The target is 4a-hydroxytetrahydrobiopterin dehydratase from Pseudomonadota.

Target sequence: MSFDMSDELQGWERRDKPPTLYRRFSFERYAQTRAFLDALSVLCDEFKRHPQNISFGTTYVNVTLEPADDKVFASQDETFAARISALAEQGK

Starting nanobody, numbered sequentially along the chain: QVQLVETGGGSVQAGDSLTLSCAASERISSFKVLGWYRQVPGKEREPVAALLSILRMKNYADSVEGRFTISRDNAKNTMYLRMSSLKPEDTAVYYCAAGREDSLDIIYDYWGQGTQVTVSS

Predicted complex (target, then binder):
């Protein structure tokens, strides 16, 4: 667990060139992966925000975030990342 | 019936860029999945790039990641494959494809006739 990250960012990997947050979400079966992606679509509409990259398979989703403004992560970025993580916990 | 027609193929040199276009006979926005695959003679077709309507997700083959970009233009009823930093191993017949169902298995219902891309060293 990284000390320099809030508890909301547990599971996310920080990278610096360029500044990004990365996380791979894994699921037992296709239906869980699909449910996560459907929920993520709703979340993106709510936040008016889209991850910079999403890659996927039938049982995993990789999400990459870049800072929304000023090329520096801020609380709004952490909130978005935390909400994405919560979606994965809800779908198991 | 839906028709997909590729254009923009041709012969280029290694390091060059080339953009393929795929025009559809009906509204391209009616498809849930758009994609490109390629085939080298004597080998099986391989996926190159896919664009899903859900979250506008893009999926690329490892061999083209960072060099190729799939996109769509609903107004022009066309999808594109922008290919940069081309290599001789990118030589193949390129096919566009479209699917009506939103599946993570990436299932296509319609295919184009193909366009040849040749990259010389």

All structures, and all verdicts on whether a swap strengthens, weakens or preserves binding, are computed rather than measured.

The first candidate carries Asp102Tyr/Asp105His in the binder's CDR3. Asp102 forms a salt bridge and a backbone hydrogen bond with target Arg34, while Asp105 grazes target Thr58. With these swaps, predicted affinity falls below that of the starting design, which remains the baseline. The candidate cannot be placed reliably on the target, but removing two negative charges, one paired with an arginine, is a plausible cause.

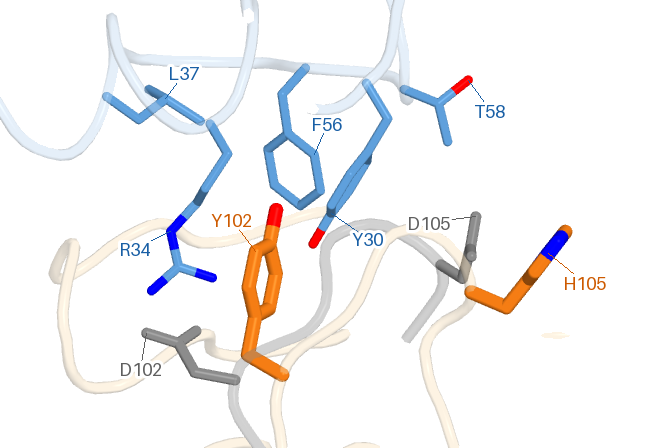
Asp102Tyr/Asp105His laid onto the baseline pose near target Arg34 and Thr58, with old side chains gray, new ones orange and target residues blue. The close-ups each come from a single predicted structure, whose polar contacts are dashed; some don't hold up in repeat predictions, and the text doesn't count them.

Leu52Pro/Arg56Asn alters CDR2, where Leu52 rests against target Phe56 and Arg56 just reaches target His50. The predicted affinity shows a decline from the baseline. No dependable binding geometry emerges. Proline may distort the loop and disturb a hydrophobic contact, although its effect cannot be separated from that of the asparagine.

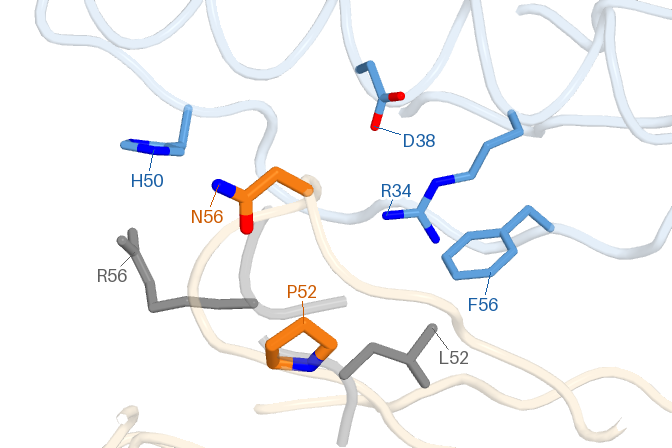
Leu52Pro/Arg56Asn with target His50 and Phe56.

In Leu55Ile/Asp102Glu, both swaps are conservative. Binder Leu55 lies among target Leu37, Leu40, Ser41, Cys44 and Ile54, with a backbone hydrogen bond to His50, and Asp102 pairs with target Arg34. When the two swaps are introduced, the modelled complex is weaker. Its arrangement is uncertain, but since hydrophobicity and charge are preserved, side-chain shape or reach probably matters at one or both sites.

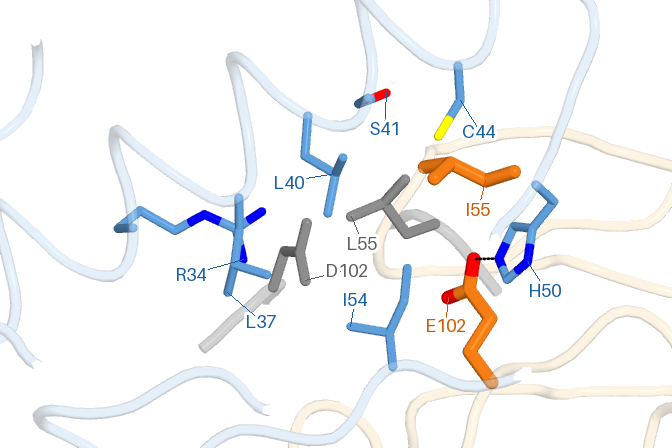
Leu55Ile/Asp102Glu with target Arg34, Leu37, Cys44 and Ile54.

Arg56Phe changes only the binder arginine that skims target His50. This variant is expected to bind far more tightly than the baseline, and it becomes the new baseline. The phenylalanine itself only brushes target His50 and Ile54, but the binder shifts. Its Lys58 now lies against target Ser55 and forms a main-chain hydrogen bond with target Phe56. Its Leu55 leaves target Leu37 and Leu40 and trades the hydrogen bond to His50 for packing. The gain may therefore come largely from better backbone pairing with the target's strand.

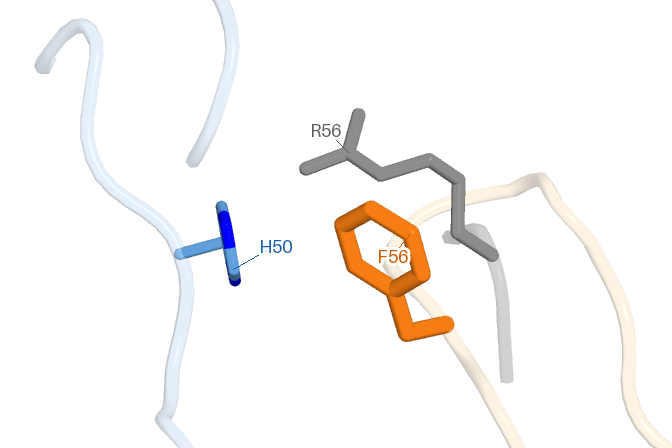
Arg56Phe beside target His50.

Asn59Gly/Asp105Glu acts on the shifted interface. Binder Asn59 contacts target Phe56 and hydrogen-bonds to its backbone, and Asp105 now forms a salt bridge with target Arg34. The pair is predicted to be strongly unfavorable. No trustworthy model of the complex results. Glycine removes the side chain facing the strand and glutamate moves the charge outward, and either could account for the loss.

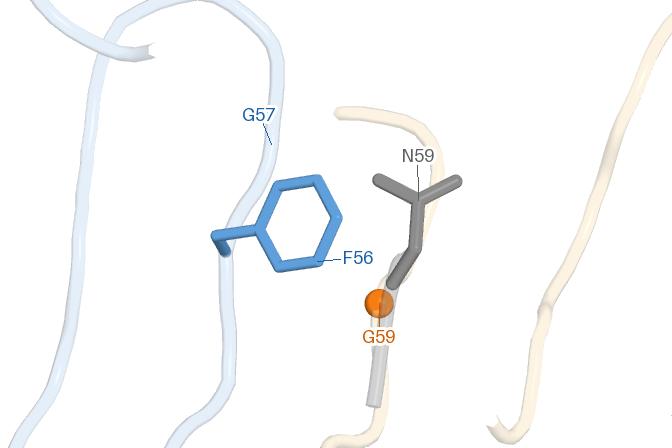
Asn59Gly laid onto the baseline pose near target Phe56 and Gly57.

Leu55Gly/Lys58Thr replaces two CDR2 residues. Leu55 touches target Ser41, Cys44, His50 and Ile54, while Lys58 lies on target Ser55 and pairs its backbone with target Ile54 and Phe56. As a result of the swaps, computed affinity decreases sharply. The new contacts cannot be assigned, but glycine presumably leaves the leucine's site empty, and threonine may also disturb the backbone pairing.

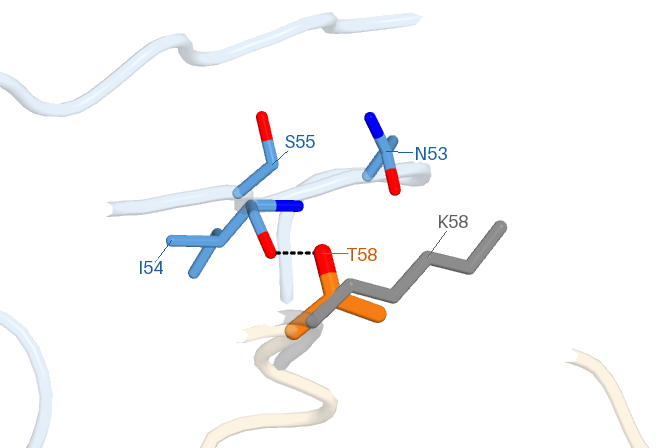
Lys58Thr with target Asn53, Ile54 and Ser55.

The next candidate is Leu52Phe/Asn59Arg/Glu101Lys. Binder Leu52 and Asn59 both touch target Phe56, whereas Glu101 has no lasting partner on the target. With the binder modified in this way, predicted affinity rises, and all three swaps enter the baseline. Phe52 keeps the contact with target Phe56, and Arg59 spans target Tyr30 and Phe56. The asparagine's hydrogen bond is lost, as is a backbone hydrogen bond between binder Tyr60 and target Tyr60. Broader packing against the two aromatic rings may outweigh these losses, though no single swap can be credited.

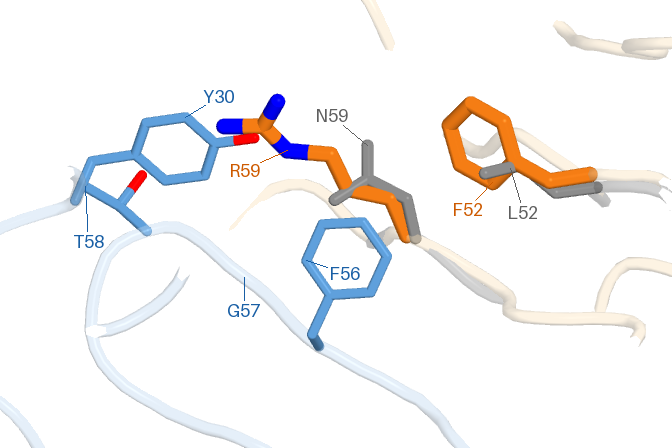
Leu52Phe/Asn59Arg with target Tyr30 and Phe56.

Phe52Leu/Phe56Gly/Arg59Asn restores two starting residues facing target Phe56 and removes the binder ring near target His50 and Ile54. The prediction is a decline in affinity from the baseline. Asn59 regains its hydrogen bond to the target backbone but does not reach Tyr30, Leu52 makes no persistent contact, and Gly56 only grazes target Ile54. Reduced packing on the target's aromatic side chains is a likely explanation.

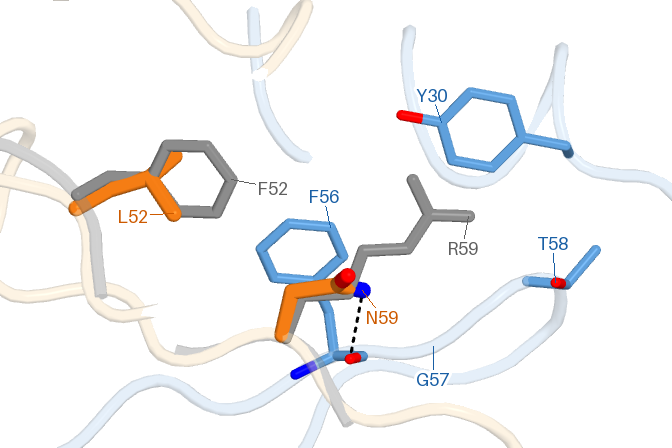
Phe52Leu/Arg59Asn with target Tyr30 and Phe56.

Leu55Phe/Phe56Ser/Asp105Leu changes the two binder residues beside target His50 and Ile54, along with the aspartate paired with target Arg34. When these swaps are introduced, the modelled complex is much weaker. Ser56 has no stable contact, and Leu105 loses the salt bridge and merely brushes target Tyr30. The binder moves, setting Phe55 against target Leu37, Leu40, Ser41 and Ile54, and Asp102 against target Tyr30. Meanwhile, Phe52 leaves target Phe56, and Met57 leaves target Leu37 and Ile54. The new helix contacts apparently do not repay these losses.

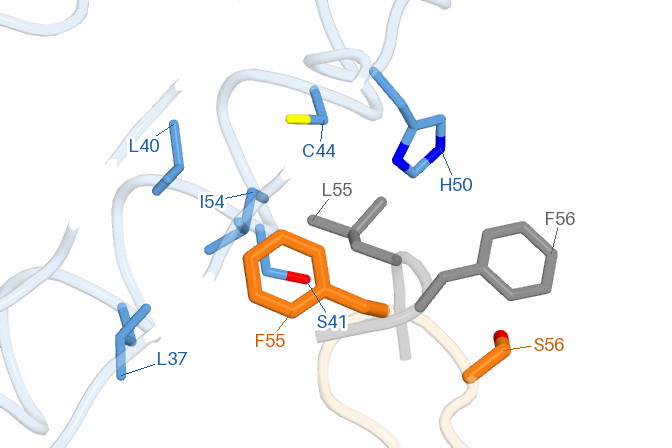
Leu55Phe/Phe56Ser with target Leu37, Ser41, His50 and Ile54.

Phe56Ser/Leu104Gln puts polar groups in place of the binder ring near target His50 and the leucine lying against target Arg34 and Leu37. The variant is expected to bind far less tightly than the baseline. Its position on the target is unresolved. Glutamine is probably a poor partner for target Leu37, and losing the ring may add to the cost.

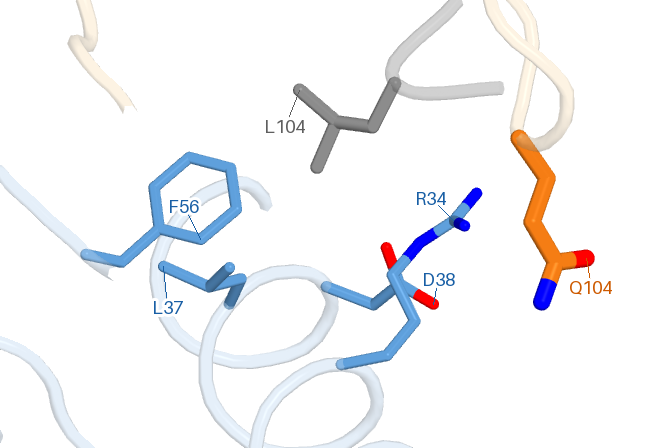
Leu104Gln laid onto the baseline pose near target Arg34 and Leu37.

Phe52Glu/Leu104Arg introduces charges where binder Phe52 meets target Phe56 and Leu104 meets target Arg34 and Leu37. The computed effect on binding is strongly unfavorable. No reliable structure is obtained, but both charges would face nonpolar surfaces, and the new arginine could be repelled by target Arg34.

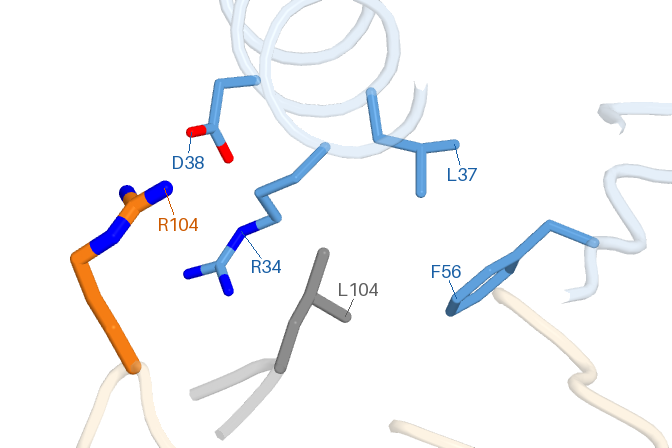
Leu104Arg laid onto the baseline pose near target Arg34, Leu37 and Asp38.

Phe56Tyr/Ser103Thr adds a hydroxyl to the binder ring near target His50 and Ile54, and a methyl to the serine that skims target Arg34. After these swaps, predicted affinity holds about level, and the baseline is kept. Tyr56 settles against target His50, while Thr103 stays in marginal contact with Arg34. Both additions seem tolerated, perhaps because the ring survives and position 103 is peripheral.

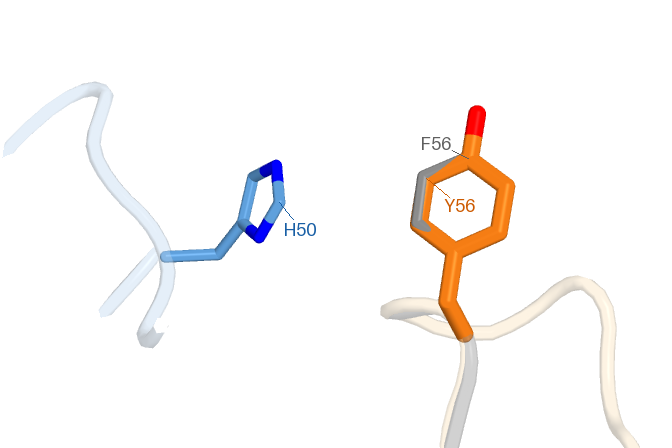
Phe56Tyr beside target His50.

Phe56Leu/Asp105Asn exchanges the same binder ring for an aliphatic side chain and neutralizes the aspartate paired with target Arg34. With these modifications, predicted affinity falls steeply. Leu56 grazes target Ile54 but no longer His50, and Asn105 holds target Arg34 by a hydrogen bond in place of the salt bridge. Binder Lys58 gains a hydrogen bond to target Asn53, which seems too little to offset the missing charge, the missing ring or both.

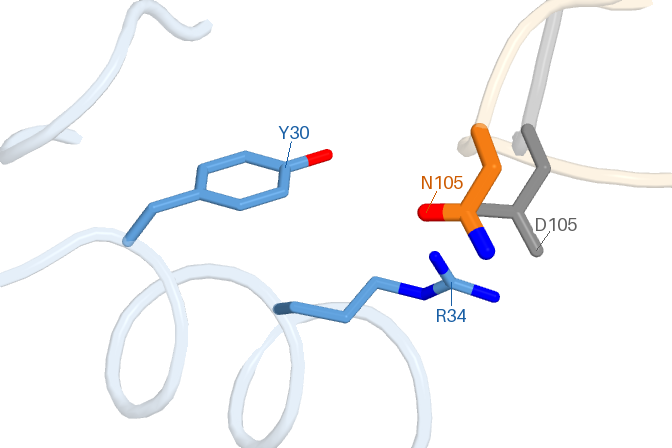
Asp105Asn with target Tyr30 and Arg34.

Phe52Gly/Ser103Trp/Asp105Trp involves the binder ring resting on target Phe56 and two CDR3 neighbors of target Arg34, one a light contact and the other a salt bridge. The predicted affinity shows a large decline from the baseline. The binding mode is uncertain. Lost aromatic packing, the lost charge pair and crowding by two tryptophans are all possible causes.

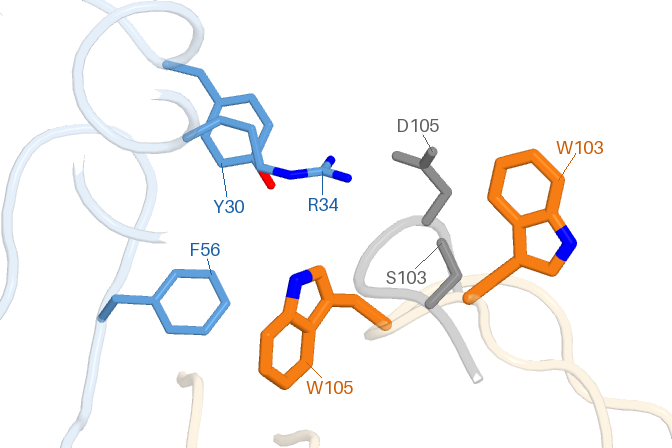
Ser103Trp/Asp105Trp laid onto the baseline pose near target Tyr30, Arg34 and Phe56.

In Leu55Tyr/Ile106Leu, the outgoing leucine sits against target Ser41, Cys44, His50 and Ile54, and the isoleucine has no consistent target contact. When the pair is introduced, the modelled complex is tighter, and this candidate becomes the baseline. Tyr55 gives up target Ile54, keeps the other contacts and reaches target Asp45, hydrogen-bonding to its side chain and backbone. Binder Lys58 and Arg59 gain hydrogen bonds to target Asn53 and Tyr30 respectively, while Met57 loses touch with target Phe56. Leu106 stays off the interface, so tyrosine is the likelier contributor, although the swaps are not tested separately.

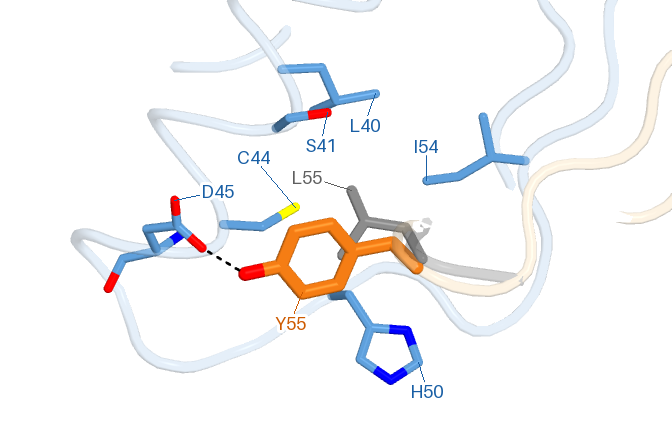
Leu55Tyr with target Ser41, Cys44, Asp45 and His50.

Arg59Pro replaces the binder arginine that lies across target Tyr30 and Phe56 and hydrogen-bonds to Tyr30. As a result of this swap, computed affinity decreases greatly, and the baseline stands. No credible placement is found. Proline cannot reproduce the arginine's reach, and it may also distort the binder backbone where it pairs with the target.

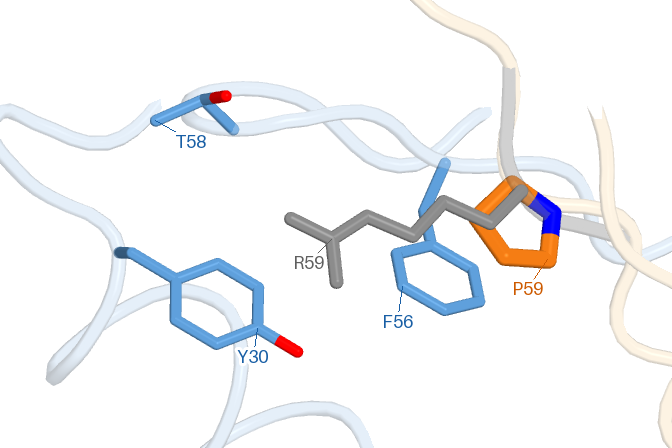
Arg59Pro laid onto the baseline pose near target Tyr30 and Phe56.

The best design overall carries Leu52Phe/Leu55Tyr/Arg56Phe/Asn59Arg/Glu101Lys/Ile106Leu. It is predicted to bind far more tightly than the starting nanobody, and its interface is modelled with confidence.

Final sequence: QVQLVETGGGSVQAGDSLTLSCAASERISSFKVLGWYRQVPGKEREPVAALFSIYFMKRYADSVEGRFTISRDNAKNTMYLRMSSLKPEDTAVYYCAAGRKDSLDLIYDYWGQGTQVTVSS

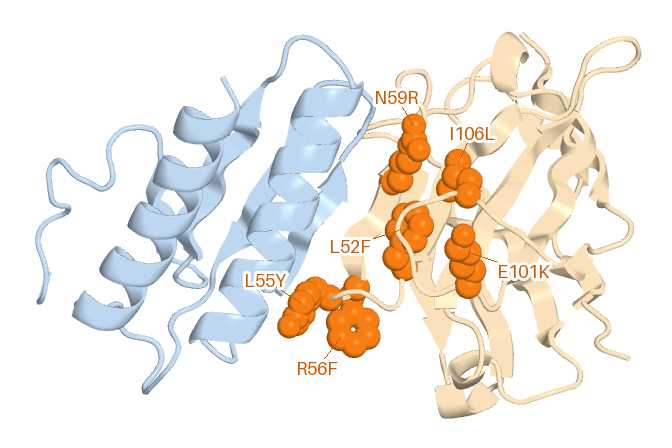
The whole final complex, with the target pale blue, the binder pale orange and side chains that differ from the start as orange spheres.

The predictions favor a binder that pairs with the target strand from Asn53 to Phe56, using the backbones of its own Lys58 and Tyr60. Around that pairing, the preferred CDR2 has phenylalanine at 52 against target Phe56, arginine at 59 across target Tyr30 and Phe56, and tyrosine at 55, which can both pack along the helix and hydrogen-bond to target Asp45. An aromatic ring at binder position 56, near target His50, has the most direct support: phenylalanine gives a large predicted gain on its own, and tyrosine appears to serve as well. Binder Met57 covers target Leu37 and Ile54, and framework Glu65 forms a salt bridge with target Arg24, though neither is varied.

In CDR3, the predictions favor a hydrophobic leucine at 104 against target Arg34 and Leu37, and an aspartate at 105 to pair with Arg34. They disfavor proline at binder position 59. On the less direct evidence of combined swaps, they also disfavor glycine in the CDR2 contact positions, proline or glutamate at 52, a nonaromatic residue at 56, polar or charged side chains at 104, and replacing Asp105, even with glutamate or asparagine.